Client: Which surface does my 71-residue minibinder cover on the copper chaperone PCu(A)C from Altererythrobacter?
The target sequence is MKFKQLAAASMLVSTFALAACGAEPETVVESEPEGVPGLSVENARLVLAPVSGNPAAGYFDLKYENDRGLAIRRADVGGSEKTEIHAYGEWNGQVTMAEAMEIAIKNGTEIAFEPGGYHLMVFDLDESVAPGDTVEFTLTVSGGDKHSFEAEVRAAGDER
The starting binder is GMTEEELIELIKEMMDQMLGQQFQYEYKISKAYKKGDKKKVKKLKKKMKKFLKEMKKLMKKVMKELEKVLQ

Predicted complex (target, then binder):
């Protein structure tokens, strides 16, 4: 078990304690998943299908800051035995969906996994997973290193 | 009610899910075809067609809600 529960932590607001006479919020939410140096993920969510038993979709914002080029090769979602990275392409002038086998990332890469773009397709999700839960997403990169983070589970059509 | 932006996002999410399930059906059909299992191919094609019809009907309802918001 490599993953740690991270409690809410203090945010280092800065070195300006002497200058801050007002109440400065020191709310620190540090999520330090075990992972790939330079890789960070925000806004992770799993959107359930409007029809029970249909696949869920995973979304998040990815940023990579490291001089070493890598490729994202796989994604896994807790509660599912089958997760695929999907992307839209074009074939004969028609939009098609295909599994993305590898996604290259280099220093300064920012990729949005968002509706209508790159996304996770999460098949056969455990029926106990419900809106308001959290599930773990895990990305595997070239070389075999893994980067895990939590995603909020949402119902289809939930208020955004 | 949902805003224009929320309805558009829902439509995109539903499209991702519909096409992803269609992709899974097509994969299963291809495997059954390579094994020569004609009964399974026919069964899976029928299930896929039913699924797509149901998803298109639901999508049409969401599109109508978007049209109302765009008035």
């Amino acid at each position: 078990m490599k993953f740690k529960q991270l409690a809410a932590a203090s945010m280092l607001v800065s070195t300006f304690a002497l200058a801050a006479c007002g109440a400065e919020p020191e709310t620190v939410v540090e999520s330090e998943p075990e992972g790939v140096p330079g890789l960070s993920v925000e806004n992770a969510r799993l959107v359930l299908a409007p029809v029970s038993g249909n696949p869920a979709a995973g979304y998040f914002d990815l940023k990579y800051e490291n001089d070493r080029g890598l490729a994202i090769r796989r994604a896994d979602v807790g509660g599912s035995e089958k997760t695929e990275i999907h992307a839209y392409g074009e074939w004969n002038g028609q939009v098609t969906m295909a599994e993305a086998m590898e996604i290259a990332i280099k220093n300064g890469t920012e990729i949005a996994f968002e509706p209508g773009g790159y996304h996770l397709m999460v098949f056969d999700l455990d029926e106990s997973v419900a809106p308001g839960d959290t599930v773990e997403f895990t990305l595997t990169v070239s070389g075999g290193d893994k980067h895990s983070f939590e995603a909020e589970v949402r119902a289809a059509g939930d208020e955004r | 009610g949902m805003t224009e932006e929320e309805l558009i996002e829902l439509i995109k999410e539903m499209m991702d899910q519909m096409l992803g399930q269609q992709f899974q059906y097509e994969y299963k059909i291809s495997k059954a075809y390579k094994k020569g299992d004609k009964k399974k191919v026919k069964k899976l094609k029928k299930k896929m067609k039913k699924f797509l019809k149901e998803m298109k009907k639901l999508m049409k309802k969401v599109m109508k809600e978007l049209e109302k918001v765009l008035q």

Consultant: It covers several strands and their neighboring loops. The binder's first helix lies across target Val47, Tyr59, Tyr88 and His119, while its second meets the loop around Pro50 and Asn54. All structures and outcomes here are computed, not measured, with each effect coming from a comparison of predicted interfaces.

Client: In the first helix, binder Asp16 hydrogen-bonds to target Tyr59, Tyr88 and the Gly116 backbone, and rests against His119. I'm considering ordering p.Asp16Glu. Does it bind better or worse?

Consultant: Far worse, by prediction. No reliable bound arrangement emerges. Glutamate keeps the charge but adds a methylene, probably overshooting those hydrogen-bond partners. The starting binder remains the working design.

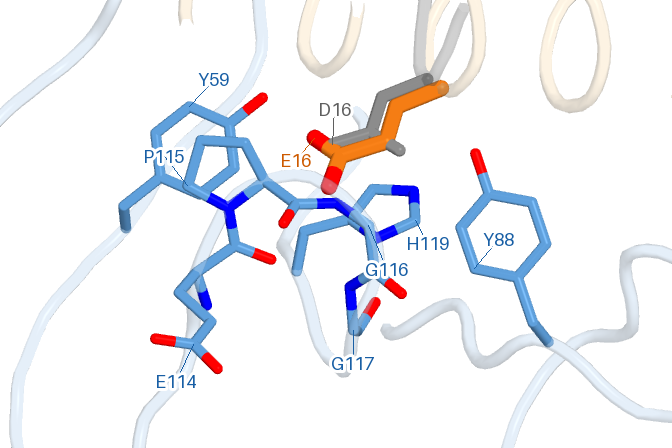
The p.Asp16Glu variant overlaid on the earlier pose near target Tyr59, Tyr88 and His119, with the old side chain gray, the new orange and target residues blue. Here and below, any dashes link polar atoms that lie close in one sampled model; the discussion ignores those that don't recur across predictions.

Client: Binder Gln21, further along that helix, leans on target Pro55. Is p.Asp16Glu + p.Gln21Gly a help, a hindrance or neither?

Consultant: A large predicted hindrance. Glu16 bonds to target Tyr59 and Gly116 but misses Tyr88, and Gly21 only grazes Pro55. Trimming one side chain evidently cannot compensate for lengthening the other.

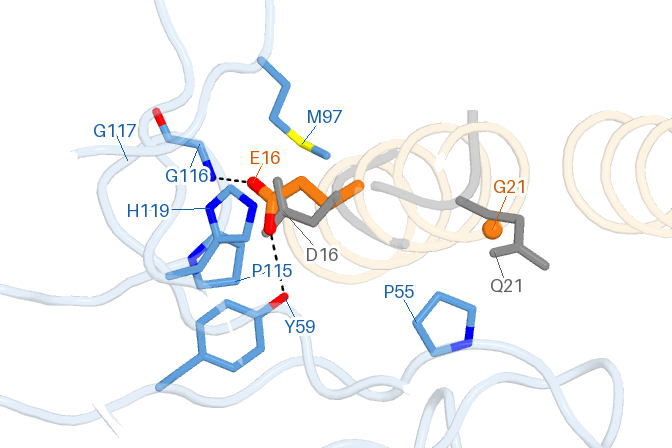
The p.Asp16Glu + p.Gln21Gly changes near target Pro55, Tyr59 and Gly116.

Client: Binder Glu13 lies against target Val47, Tyr59 and Pro115 and pairs with Arg160. Binder Gln17 bonds to the Val47 and Leu48 backbone and touches Ala49. Does p.Glu13Pro + p.Gln17Ala bind more tightly?

Consultant: No, much less tightly in the model, with no dependable pose. Proline may distort the first helix, and alanine cannot make glutamine's side-chain bonds, but their effects cannot be separated.

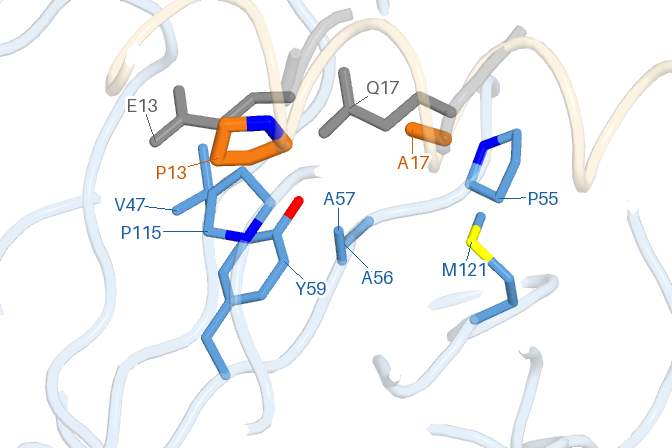
The p.Glu13Pro + p.Gln17Ala variant overlaid on the earlier pose near target Val47, Tyr59 and Pro115.

Client: Binder Leu19 sits against target Tyr88 and Met97, and Phe51, in the second helix, against target Asn54. Does p.Leu19Tyr + p.Phe51Glu make a weaker binder?

Consultant: Not weaker; it is predicted to be far stronger, and becomes the working design. Tyr19 keeps both neighbors, while Glu51 hardly reaches Asn54. Binder Met14 now meets target Pro50, Gln21 bonds to the Gly53 backbone, and Phe23 reaches Met97, although Glu9 and Glu13 lose target Arg160. The helices may settle better against the loop, but this trial cannot credit either change individually.

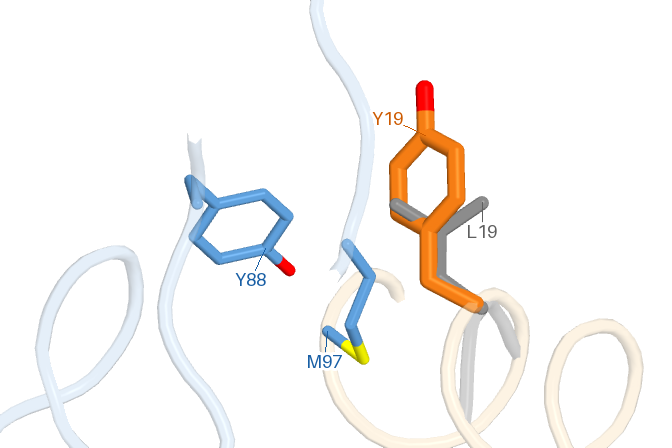
The p.Leu19Tyr change beside target Tyr88 and Met97.

Client: Binder Gln24, in the first helix, touches target Phe123. How would p.Gln24Tyr affect engagement?

Consultant: Predicted engagement is essentially unchanged. The ring keeps Phe123 and adds target Lys82, but extra contact at this edge seems to count for little. Gln24 stays.

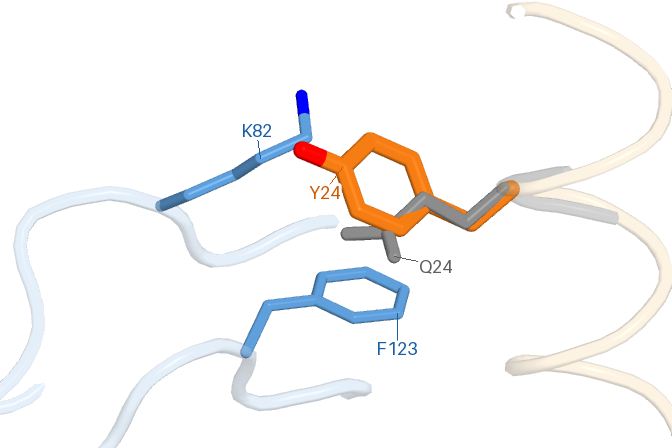
The p.Gln24Tyr change beside target Lys82 and Phe123.

Client: Binder Glu6 skims target Glu159, while Gln17 bonds to the Val47 backbone and touches Ala49. If I order p.Glu6Gln + p.Gln17Ile, should I expect better or worse binding?

Consultant: Neither; it models about the same and is not kept. Gln6 remains peripheral. Ile17 gives up the hydrogen bond but nestles against target Ala49, Asn54 and Pro55, and binder Glu13 gains a bond to the Gly157 backbone. These gains may offset the loss.

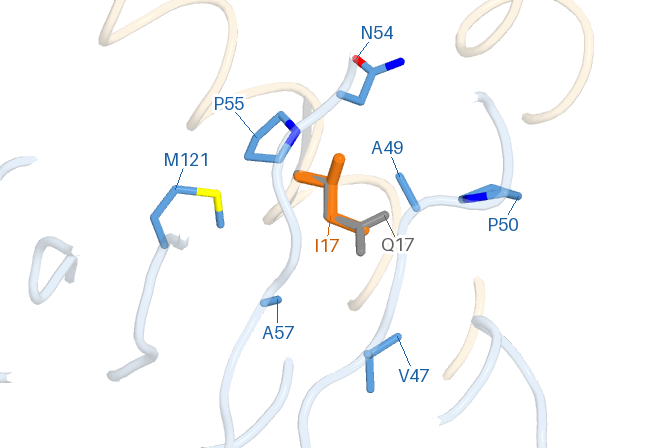
The p.Gln17Ile change near target Ala49, Asn54 and Pro55.

Client: Binder Glu54, in the second helix, rests on target Val51. What is your verdict on p.Glu54Phe?

Consultant: A hindrance to predicted binding. Phe54 still touches Val51, but binder Met14 loses target Pro50, Met2 loses Gly157, and Gln21 trades the Gly53 backbone for Asn54. The bulky ring may nudge the binder out of position.

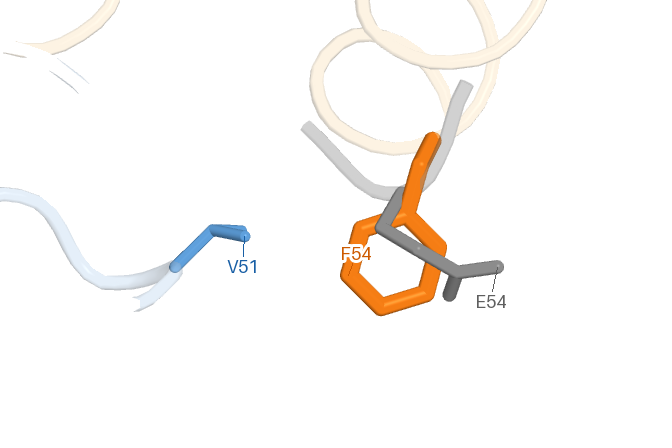
The p.Glu54Phe change beside target Val51.

Client: In the first helix, binder Leu10 covers target Ala156 and Gly157, and Asp16 has its bonds to Tyr59, Tyr88 and Gly116. Is p.Leu10Phe + p.Asp16Ser a tighter binder?

Consultant: No, it is computed to be far looser, without a trustworthy pose. Serine is probably too short to replace the carboxylate's bonds, and phenylalanine might crowd the target loop. Either or both could be responsible.

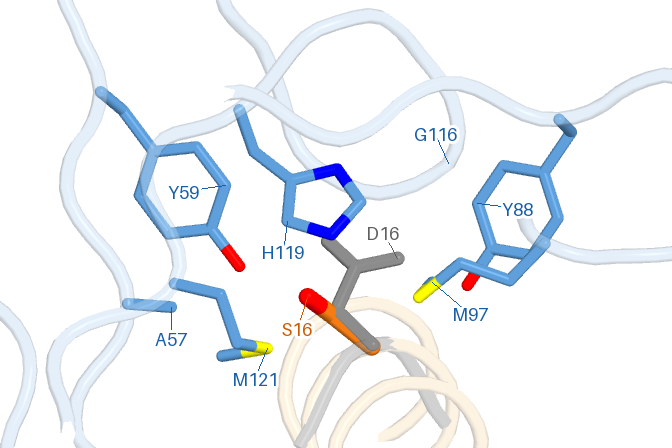
The p.Asp16Ser change, overlaid on the earlier pose, near target Tyr59, Tyr88 and His119.

Client: Binder Met15 just brushes target Tyr88, to which Asp16 bonds. Would p.Met15His + p.Asp16Glu weaken binding?

Consultant: Yes, the prediction is weaker. His15 only skims target Met97. Glu16 retains Tyr59 and Gly116 but again misses Tyr88, and binder Tyr19 loses that ring too. This fits a pocket sized for aspartate, though histidine's share is unknown.

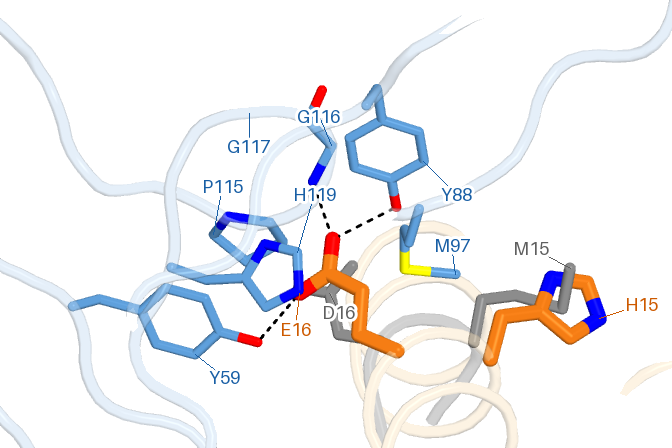
The p.Met15His + p.Asp16Glu changes near target Tyr59, Tyr88 and Met97.

Client: Returning to binder Glu54 on target Val51, what does p.Glu54Asp do to engagement?

Consultant: It leaves modelled engagement about where it is. Asp54 still reaches Val51, though binder Met2 slips off target Gly157. This position apparently accepts either acid more readily than a large ring. Glu54 stays.

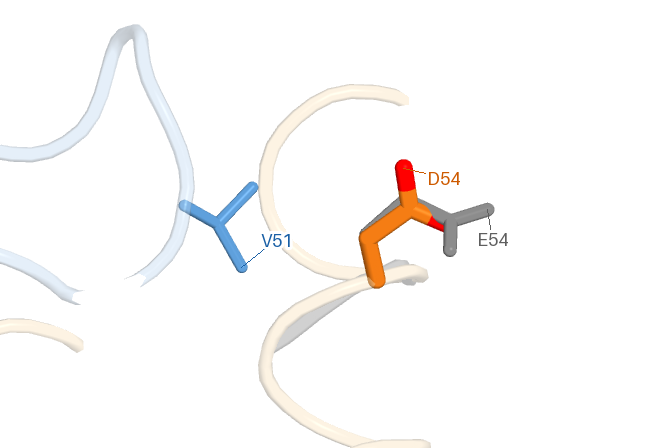
The p.Glu54Asp change beside target Val51.

Client: Binder Phe23, in the first helix, lies against target His86 and Met97. Would ordering p.Phe23Asn get me better or worse binding?

Consultant: Neither, according to the prediction, so Phe23 stays. Asn23 replaces the ring's packing with a hydrogen bond to the Met97 backbone, plausibly an even exchange.

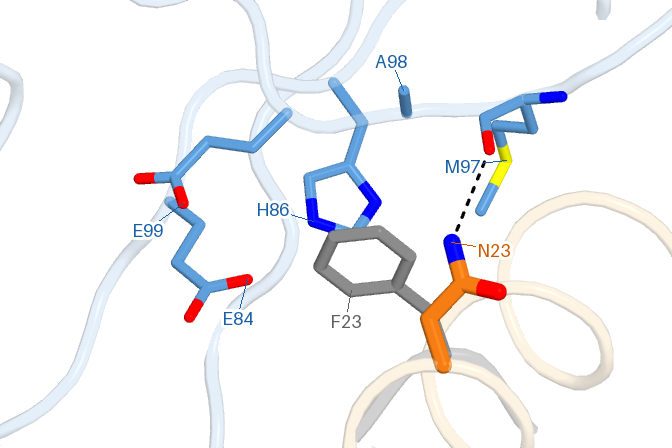
The p.Phe23Asn change near target His86, Met97 and Glu99.

Client: Take that same ring together with Asp16, bonded to target Tyr59, Tyr88 and Gly116. Does p.Asp16Leu + p.Phe23Leu help or hinder?

Consultant: It hinders predicted binding greatly, and the binder docks differently. Leu16 scarcely contacts target Met97, while Leu23 moves onto Tyr88, Met97 and His119. Leucine cannot supply aspartate's side-chain hydrogen bonds, a likely cause, though the two changes are not separated.

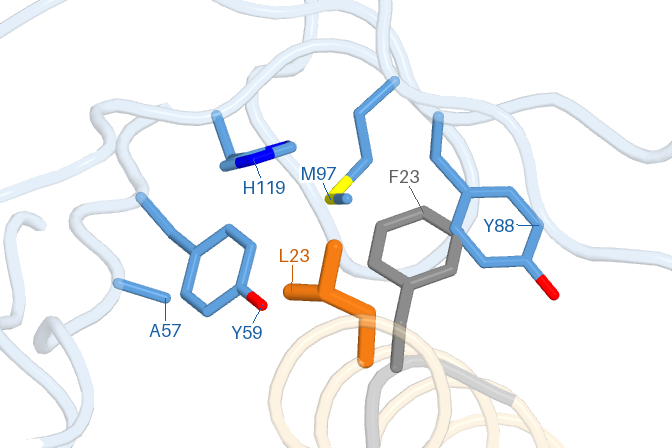
The p.Phe23Leu change near target Tyr88, Met97 and His119, with the old binder overlaid on the new pose.

Client: Back at binder Gln24, against target Phe123, does p.Gln24Glu tighten binding?

Consultant: No, it should bind about as tightly, by prediction. Glu24 keeps Phe123 and forms a salt bridge with target Lys82, but also approaches target Glu84. Attraction and repulsion may cancel, and the change is not adopted.

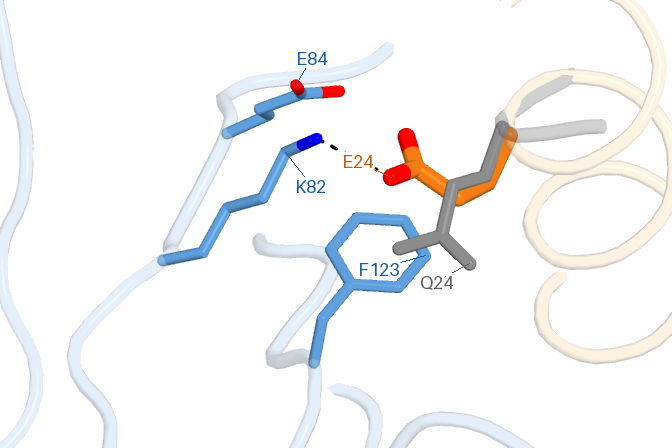
The p.Gln24Glu change near target Lys82, Glu84 and Phe123.

Client: Binder Leu52, in the second helix, has no consistent target contact. Is p.Leu52Asn any weaker?

Consultant: Not weaker, just equivalent in the model. Asn52 makes no lasting contact either, which probably explains the tolerance. Binder Met2 loses target Gly157, and Asp16's backbone loses its bond to Tyr88, without evident cost. Leu52 stays.

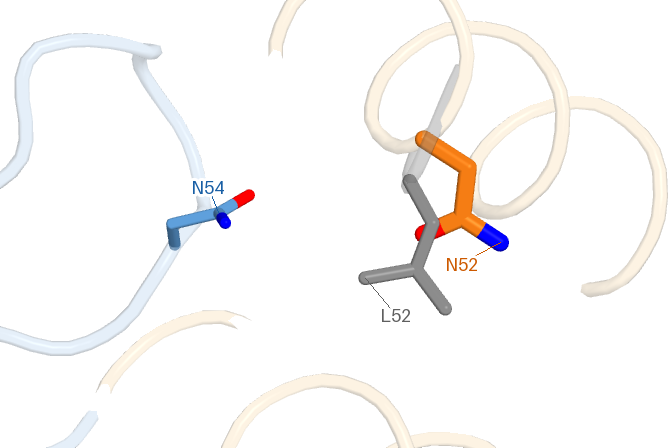
The p.Leu52Asn change near target Asn54.

Client: Binder Tyr19 lies on target Tyr88 and Met97. How does p.Tyr19His alter engagement?

Consultant: Computed engagement hardly moves, so Tyr19 stays. His19 keeps both neighbors and hydrogen-bonds to Tyr88, while binder Asp16's backbone bond to that residue disappears. One bond may simply substitute for the other.

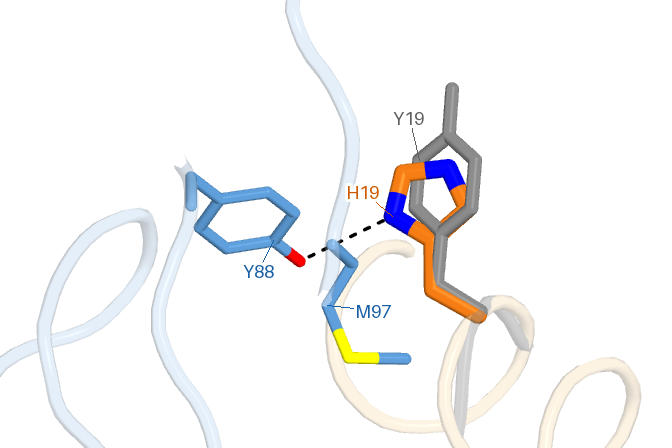
The p.Tyr19His change beside target Tyr88 and Met97.

Client: And if I order p.Tyr19Leu, restoring the original residue against those two neighbors, is binding better or worse?

Consultant: Neither; the prediction is about level, and Tyr19 remains. Leu19 covers both, though a few contacts elsewhere lapse, including binder Phe23 with target Met97. This variant differs from the start only by p.Phe51Glu, so replacing Phe51 appears to account for the earlier large gain.

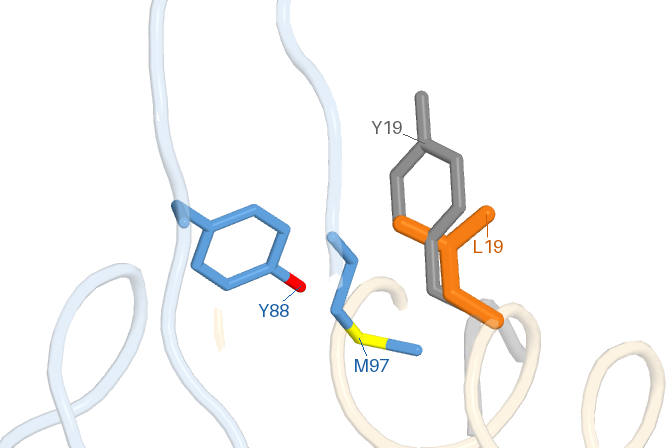
The p.Tyr19Leu change beside target Tyr88 and Met97.

Client: Binder Glu9 now only grazes target Arg45 and Pro115, while Glu13 lies against Val47, Tyr59 and Pro115. Your verdict on p.Glu9Gly + p.Glu13Asn?

Consultant: A predicted hindrance. Gly9 skims Pro115; Asn13 keeps Pro115 and bonds to Tyr59 but loses Val47. Despite some new contacts elsewhere, binder Leu10 leaves target Ala156 and Met14 leaves Pro50. Reduced packing, or glycine loosening the helix, could explain the drop.

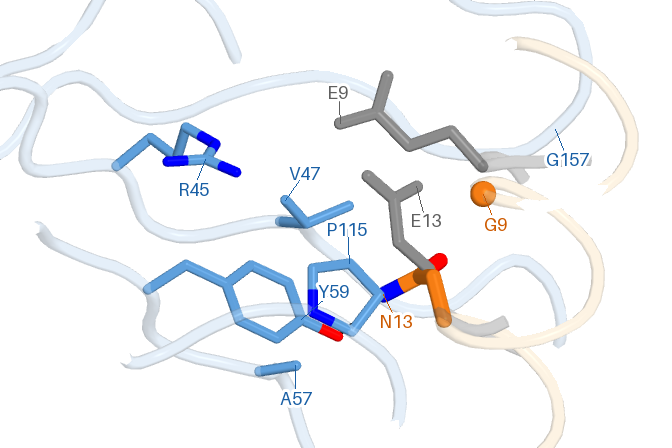
The p.Glu9Gly + p.Glu13Asn changes near target Arg45, Val47, Tyr59 and Pro115.

Client: Binder Glu51 makes only glancing contact with target Asn54. Does p.Glu51Leu bind more tightly than the working design?

Consultant: Yes, more tightly in the prediction, and it is carried forward. Leu51 settles against target Gly53, its backbone bonds to Asn54, and binder Gln21 gains a bond to Asn54 too. Leucine may suit this loop by offering nonpolar contact that glutamate lacks without phenylalanine's bulk.

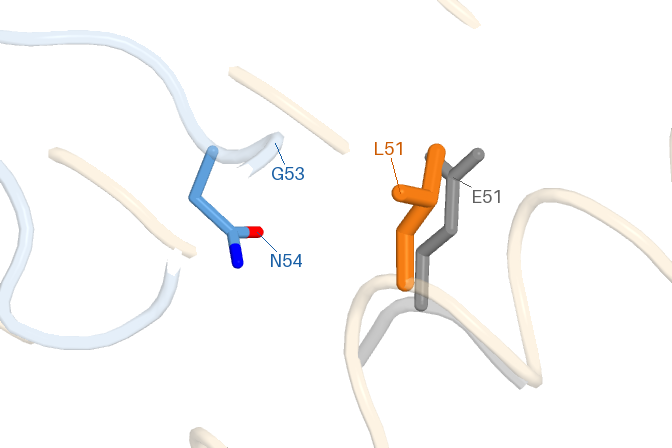
The p.Glu51Leu change beside target Gly53 and Asn54.

Client: Which design comes out best overall?

Consultant: That one, p.Leu19Tyr + p.Phe51Leu relative to the start. It is predicted to bind far better than the original, with a confidently modelled interface.
Its sequence is GMTEEELIELIKEMMDQMYGQQFQYEYKISKAYKKGDKKKVKKLKKKMKKLLKEMKKLMKKVMKELEKVLQ

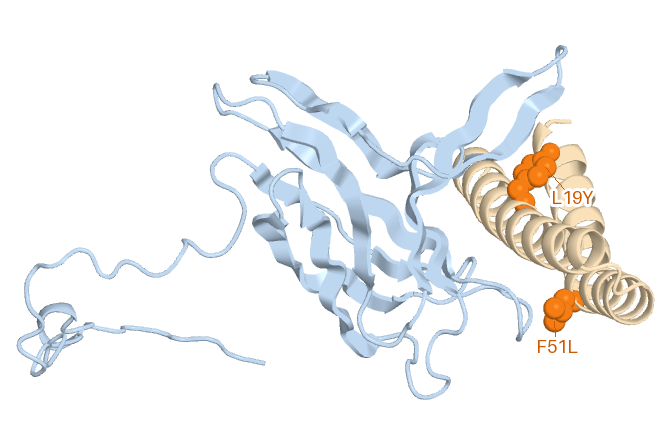
The final complex, with the target pale blue, the binder pale orange and side chains that differ from the start as orange spheres.

Client: So what does this target want from a binder?

Consultant: The predictions favor a first helix anchored by Asp16, whose short carboxylate bonds to target Tyr59, Tyr88 and Gly116. Every variant replacing it fares worse, though only glutamate is tested alone. They also favor a second helix close against the target loop from Pro50 to Pro55, with medium-sized, nonpolar Leu51 and an acid at binder position 54. Large aromatic rings at either position appear unwelcome.

Binder Leu10, Glu13 and Gln21 are worth keeping for their packing and Gln21's loop bonds, although the evidence comes from paired changes, as does the case against proline or glycine in the first helix. There is more freedom elsewhere: binder position 17 appears to accept glutamine or isoleucine, 19 takes leucine, tyrosine or histidine, and 23 takes phenylalanine or asparagine. Added bulk or negative charge at 24 brings no predicted benefit.